Q: What is the starting design, and how does it sit on its target?
The target is an Hpt domain-containing protein from Georgenia: MLSELLQERTTVARIVHEVETSAGRAQVSEVLLDPAPLRALVDDLGLEVAQVFVQRFVHQLPFRVDQLRLAVRAGDAEREYDAAHSLASASSMVGARALSWIALDWATAAVTGRRTPGLAGLVRLRRVASETLAILGGDPS
The binder is a nanobody, numbered sequentially along its chain: QVQLQESGGGLVQAGGSLRLSCAVSGISLSYLWMYWYRQAPGKQRELVAIILDDGLTAYADSAKGRFTISRDNTKNTVYLQMDNLKPEDTAVYYCNANLAGVHYWGQGTQVTVSS

Modelled complex:
């Protein structure tokens, strides 16, 4: 099935294929991206729809990170929760595991009244976001 | 805290229509990816439709062209319009929300399509 579609060589097709081989490339790749959510999207909705979801996530990710930054700068805990939670939900849908984890922890801190990572935490978040984009936005080129 | 309640199921003849509703409380729909699943007796639960927090929709092959998922943020409610119903659509239909990887389920609503 997916091997026949390798001519398309999309990020989604590549990720699903690697799950089936179990060879899992670098440990960094497994920490950054969990193939299971994308595999489920492909099984449920088809490869083309899964590709649209990934493309939409990649396109929107910088804006989602910026919304969190703006909420932190404004000192608005409710906006901070909303932005972090939105980022966590979108990340989990496409299997962006590291991003989802960081954002969920952020949202949890914001809603429980604990100290969030704040502006300093955005350094780590942006780095992980950039690494995730490189994987999800990488064409077969 | 987050709760989902489905309604609108019932008995309908083949070729008929139903509209399911899923009322969400405890959080705004604007932050949720919402799903409809269904499970027929003796079968695995299957995805029917998704609507993303920005309104993008997608459908399983069995639903394409016949079902429409939508939402109304002012009523915090998600809908599934089901047209041209077939006996094969008989199932319990579940609303589901993905909140940062945690899924919340409604109780389900029975849809029965008679031939």

A: The structures and binding effects described here all come from computation, not experiment. The nanobody lies across a helical surface. Its CDR2 residues Ile50, Leu52, Leu56 and Ala58 surround target Phe53, while its Asp53 and Asp54 pair with target Arg64 and Arg56. In CDR1, Tyr31 hydrogen-bonds to target Asp82, and Trp33 covers target Ala90 and Met93. CDR3 meets target His85 through Leu99 and Ala100, and framework Leu47 touches target Asp44 and Leu45. This design is the first lead, and all substitutions are in the binder.

Q: Does p.Leu99Tyr in CDR3 bring stronger binding?

A: No, predicted binding about matches the start. Tyrosine keeps leucine's contact with target His85 and adds a hydrogen bond to target Tyr81. An exposed hydrogen bond may gain little over bonding to water. Leu99 stays.

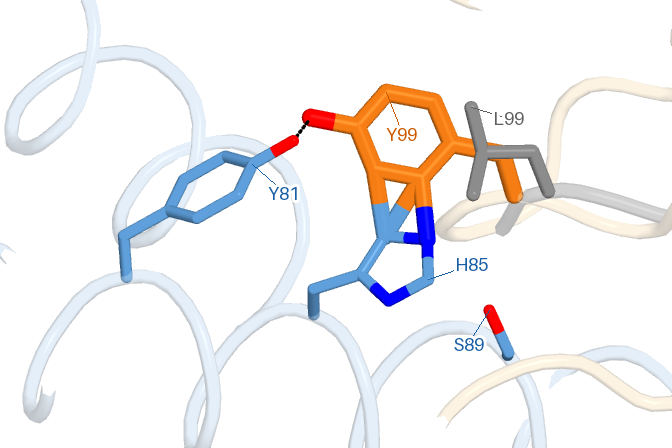
The p.Leu99Tyr site with target Tyr81, His85 and Ser89; close-ups show old side chains gray, new ones orange and target residues blue. These views use one predicted model apiece and draw its polar contacts as dashes; a bond that most other predictions lack is treated as absent in the text.

Q: How do p.Leu52Met and p.Leu56Phe together affect affinity?

A: Predicted affinity increases, making this the current lead. Both CDR2 positions still touch target Phe53. Met52 also reaches target Arg56, while Phe56 keeps its contact with that arginine and adds target Val52. Broader nonpolar coverage plausibly helps, though this design cannot divide the credit.

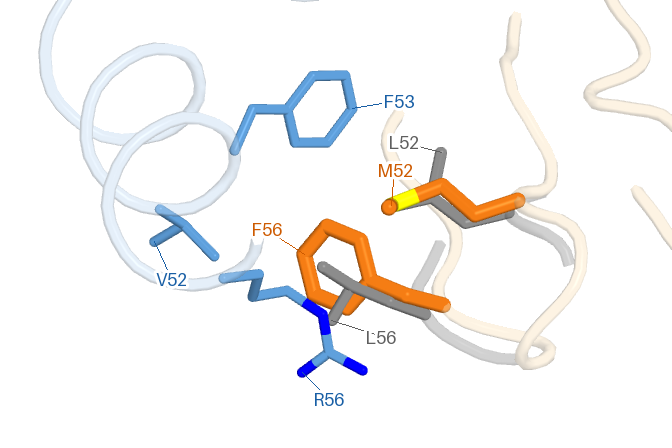
The p.Leu52Met and p.Leu56Phe sites with target Val52, Phe53 and Arg56.

Q: Does p.Asn98Glu strengthen the binder's hold?

A: No, predicted binding gets far weaker, so Asn98 stays. This CDR3 asparagine hydrogen-bonds to target Ser92. With glutamate the complex cannot be placed reliably, so its contacts are unknown. A longer, charged side chain may not suit that small polar site.

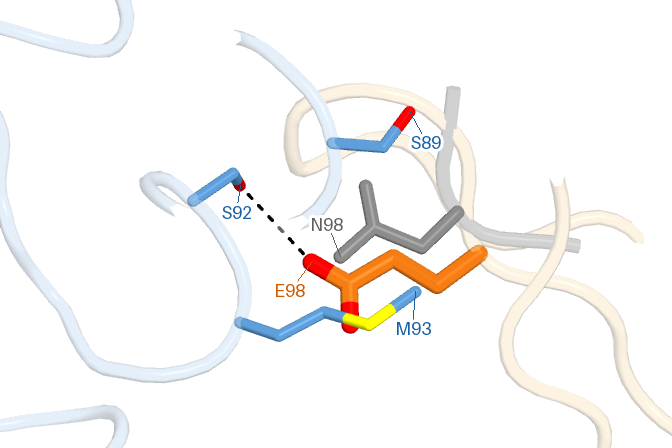
The p.Asn98Glu site with target Ser89, Ser92 and Met93.

Q: Does p.Trp33Tyr improve affinity?

A: Yes, modelled affinity improves, and this design becomes the current lead. Tyrosine retains tryptophan's contacts with target Ala90 and Met93 and adds Ser89. The smaller ring may settle more easily against this helix.

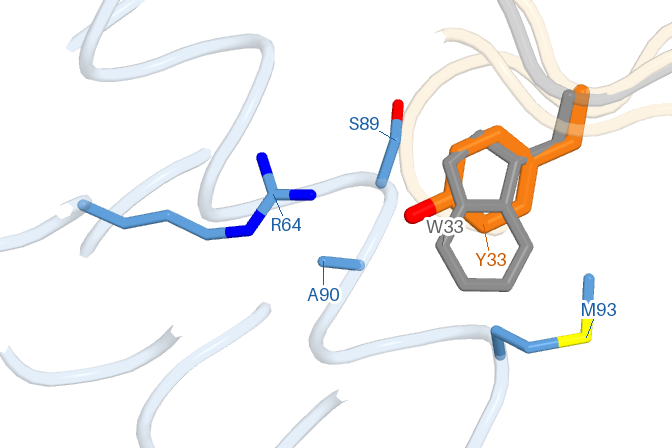
The p.Trp33Tyr site with target Arg64, Ser89, Ala90 and Met93.

Q: Will p.Ile50Thr let the binder engage more strongly?

A: No, far less strongly in the prediction. Ile50 touches target Leu45 and Phe53, whereas threonine reaches only Phe53. Shortening the side chain and putting a hydroxyl in a greasy patch probably both cost. Ile50 stays.

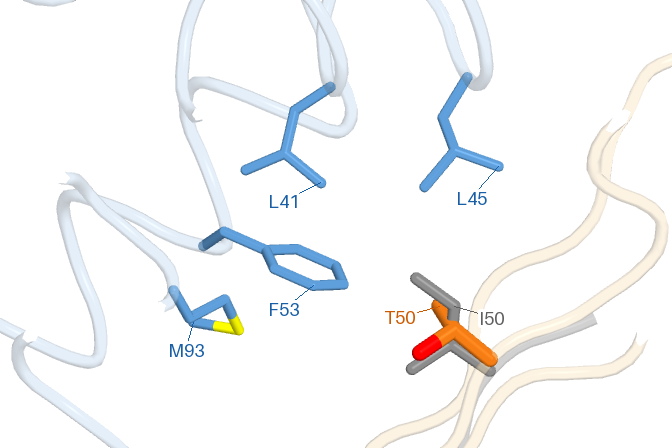
The p.Ile50Thr site with target Leu41, Leu45, Phe53 and Met93.

Q: Is p.Tyr33Leu with p.Ala58Pro expected to enhance or reduce affinity?

A: It is expected to reduce it, and neither is kept. Leu33 still touches target Ser89 and Met93 but loses Ala90. Pro58 adds target Leu45 and Val49 to alanine's contact with Phe53. Losing the aromatic ring may outweigh that gain, or proline may strain the backbone.

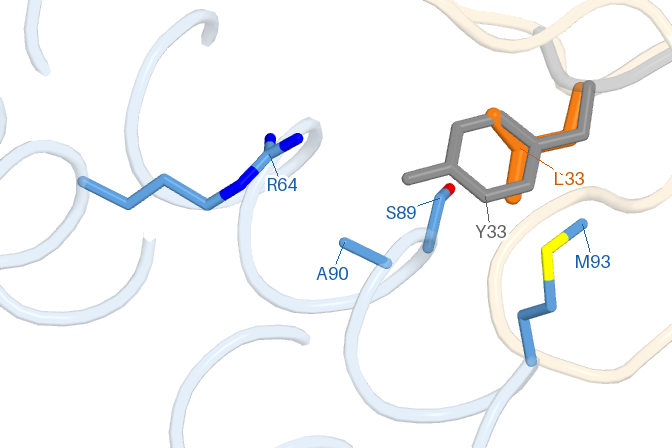
The p.Tyr33Leu site with target Arg64, Ser89, Ala90 and Met93.

Q: Does p.Phe56Leu give stronger binding than the current lead?

A: No, predicted binding weakens greatly. Leucine keeps target Phe53 and Arg56 but no longer reaches Val52. Because this reversal comes alone, it shows that Phe56 matters in the current lead, probably because its ring spans all three residues. Phe56 stays.

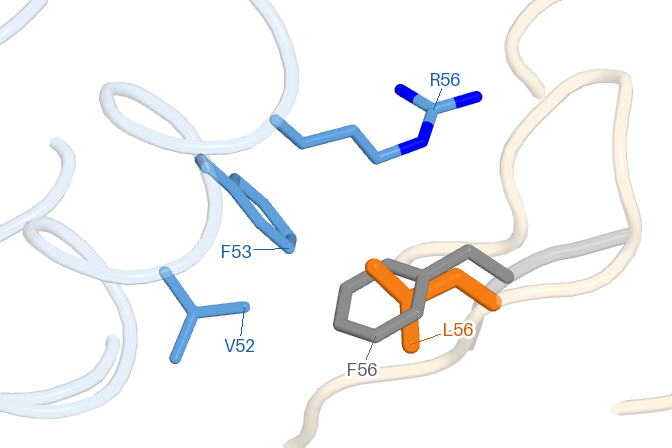
The p.Phe56Leu site with target Val52, Phe53 and Arg56.

Q: What does p.Ile50Tyr do to affinity?

A: Computed affinity decreases sharply, and Ile50 remains. Isoleucine fits against target Leu45 and Phe53, while tyrosine yields no dependable arrangement of the complex. Taken with the threonine result, this suggests a site needing a medium-sized, nonpolar side chain.

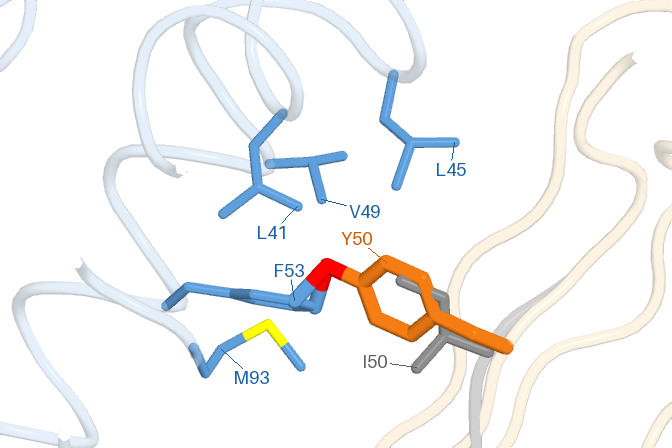
The p.Ile50Tyr site with target Leu41, Leu45, Val49, Phe53 and Met93.

Q: Do p.Phe56Ser and p.Gly101Ser tighten the hold?

A: No, predicted binding gets much weaker, and both are dropped. Ser56 trades the ring's nonpolar contacts for a hydrogen bond to target Arg56. In CDR3, Gly101's backbone bond to target Ser92 gives way to glancing contacts with target Ser92 and Trp101.

The binder's Ala100 also loses its backbone bond to target Ser89, while its Tyr33 gains one, and its Ile27 and Tyr31 pick up target His85 and Ser86 respectively. Losing the ring is a likely cause, though the CDR3 change may contribute.

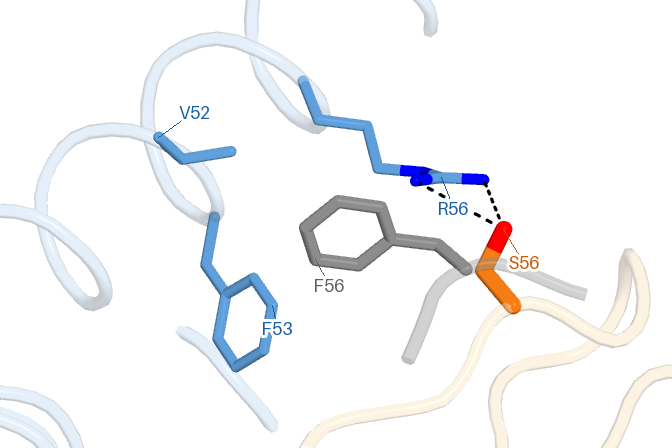
The p.Phe56Ser site with target Val52, Phe53 and Arg56.

Q: Is affinity improved by p.Tyr31His with p.Asp54Tyr?

A: No, modelled affinity drops steeply, so neither is kept. His31 touches target Asp82 and Ser86, but lacks tyrosine's hydrogen bond to Asp82 and its contacts with Tyr81 and His85. Tyr54 rests against target Gln60 and Phe63, giving up aspartate's salt bridge to Arg56 and hydrogen bond to Gln60. Either loss of polar pairing could be responsible.

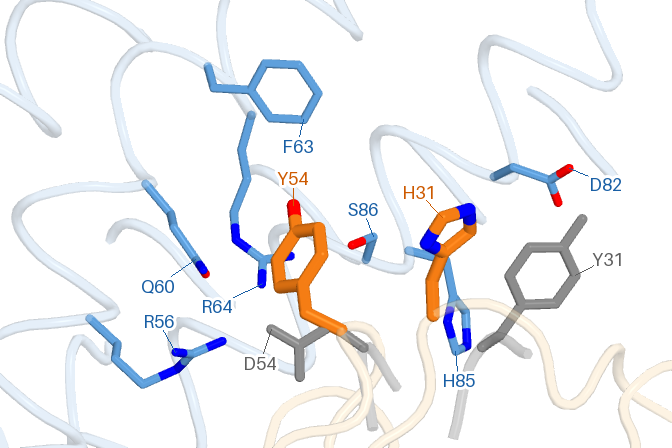
The p.Tyr31His and p.Asp54Tyr sites with target Arg56, Gln60, Phe63, Asp82, His85 and Ser86.

Q: Will the binder engage more strongly with p.Tyr31Arg?

A: No, about as strongly in the model. Arginine forms salt bridges with target Glu78 and Asp82 and still touches Tyr81, but loses His85. Charge pairing seems to compensate for tyrosine's ring and hydrogen bond. Tyr31 stays.

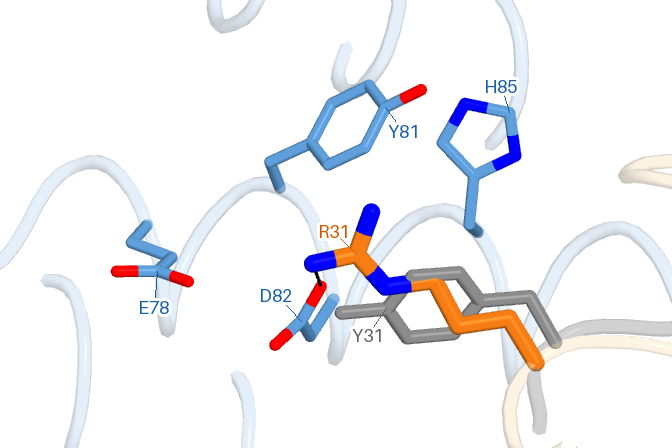
The p.Tyr31Arg site with target Glu78, Tyr81, Asp82 and His85.

Q: Should p.Asp53Gly with p.Ala58Ser raise or lower affinity?

A: They are expected to lower it greatly, and both are discarded. In the current lead, binder Asp53 only grazes target Arg64 and Ser86, and Ala58 touches target Phe53. The new complex is too uncertain for contacts to explain the result. Glycine might loosen CDR2, or serine might be too polar for its neighbors.

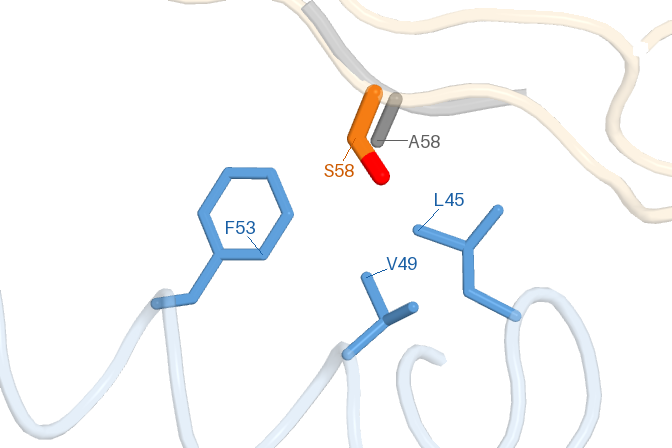
The p.Ala58Ser site with target Leu45, Val49 and Phe53.

Q: Do p.Met52Leu and p.Phe56Trp bring stronger binding?

A: No, predicted binding weakens, and the current lead stands. Position 52 still touches target Phe53, and Trp56 meets target Val52, Phe53 and Arg56 just as phenylalanine does. The contacts do not explain the decline, although the larger ring may fit less well.

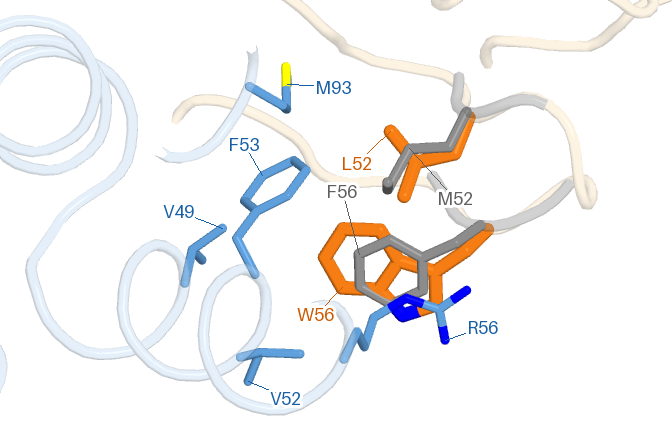
The p.Met52Leu and p.Phe56Trp sites with target Val49, Val52, Phe53, Arg56 and Met93.

Q: What is the effect of p.Ser28Pro with p.Met52Leu?

A: Predicted affinity increases greatly, making this the current lead. Position 28 in CDR1 has no lasting target contact as either residue, and Leu52 touches target Phe53 as methionine does. Elsewhere, binder Tyr33 gains a hydrogen bond to the backbone of target Ala90, and binder Ile50 loses contact with Phe53. Proline may stiffen CDR1 in a useful shape, but neither substitution is isolated here.

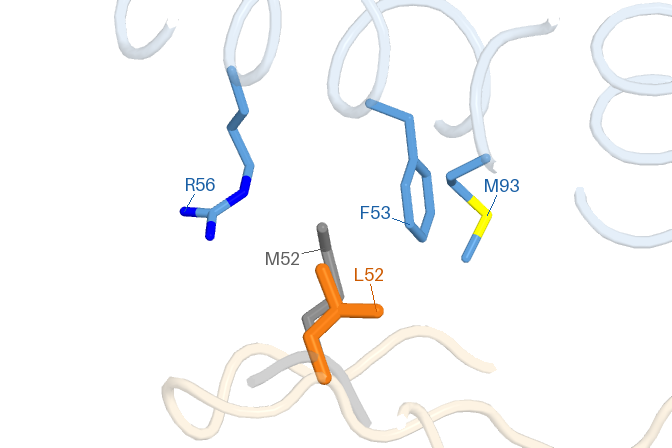
The p.Met52Leu site with target Phe53, Arg56 and Met93.

Q: Do p.Pro28Ser and p.Ala100Gly strengthen the hold?

A: No, predicted binding gets weaker, and neither is kept. Position 28 still makes no steady target contact. Gly100 exchanges alanine's contact with target Ala88 for a backbone bond to Ser89. Binder Tyr35 and Leu52 gain target Met93, but binder Tyr31 loses target His85, and Tyr33 loses its bond to target Ala90. That bond comes and goes with Pro28, which fits a loop-shaping role, although Gly100 could also explain the decline.

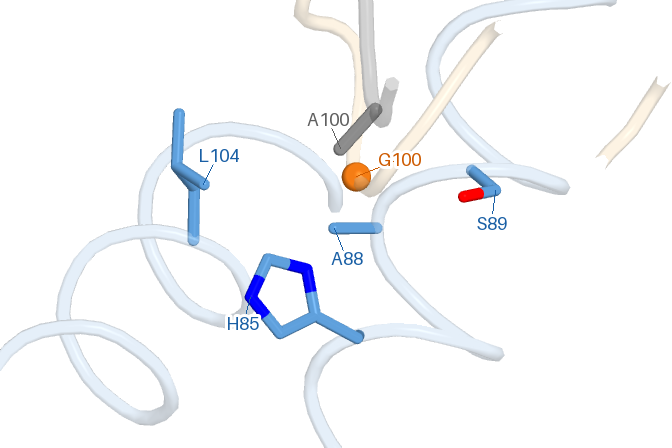
The p.Ala100Gly site with target His85, Ala88, Ser89 and Leu104.

Q: Which design comes out best overall?

A: The one carrying p.Ser28Pro, p.Trp33Tyr and p.Leu56Phe, with position 52 back to leucine. It is predicted to bind far better than the start, with a confidently modelled interface.
Its sequence is: QVQLQESGGGLVQAGGSLRLSCAVSGIPLSYLYMYWYRQAPGKQRELVAIILDDGFTAYADSAKGRFTISRDNTKNTVYLQMDNLKPEDTAVYYCNANLAGVHYWGQGTQVTVSS

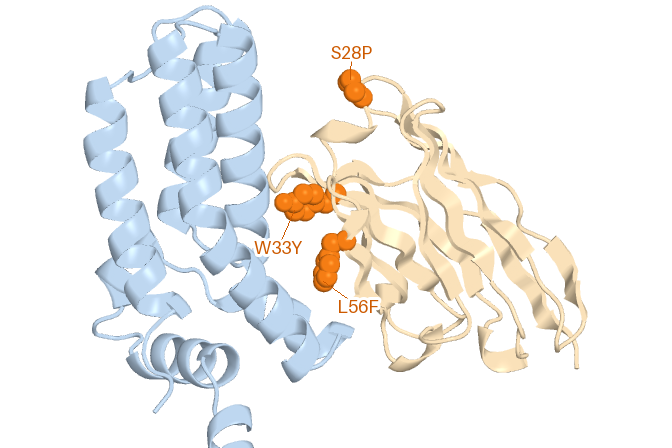
The whole final complex, with the target pale blue, the binder pale orange and side chains that differ from the start as orange spheres.

Q: What does this target want from a binder?

A: The predictions favor nonpolar cover over target Leu45, Val52 and Phe53, supplied by binder Phe56, Leu52, Ala58, Leu47 and Ile50. They also favor Tyr33 against the target helix bearing Ser89, Ala90 and Met93, and Pro28 in combination with Leu52.

Among the binder's polar positions, they support keeping Asp54 opposite target Arg56, Asn98 near target Ser92, and tyrosine or arginine at 31 facing target Asp82. Binder position 99 accepts leucine or tyrosine beside target His85, with Ala100 covering target Ala88.

They disfavor threonine or tyrosine at binder position 50, glutamate at 98, and a smaller side chain at 56. Designs with tryptophan at 56 or new glycines in the loops also fare worse, though only alongside other substitutions.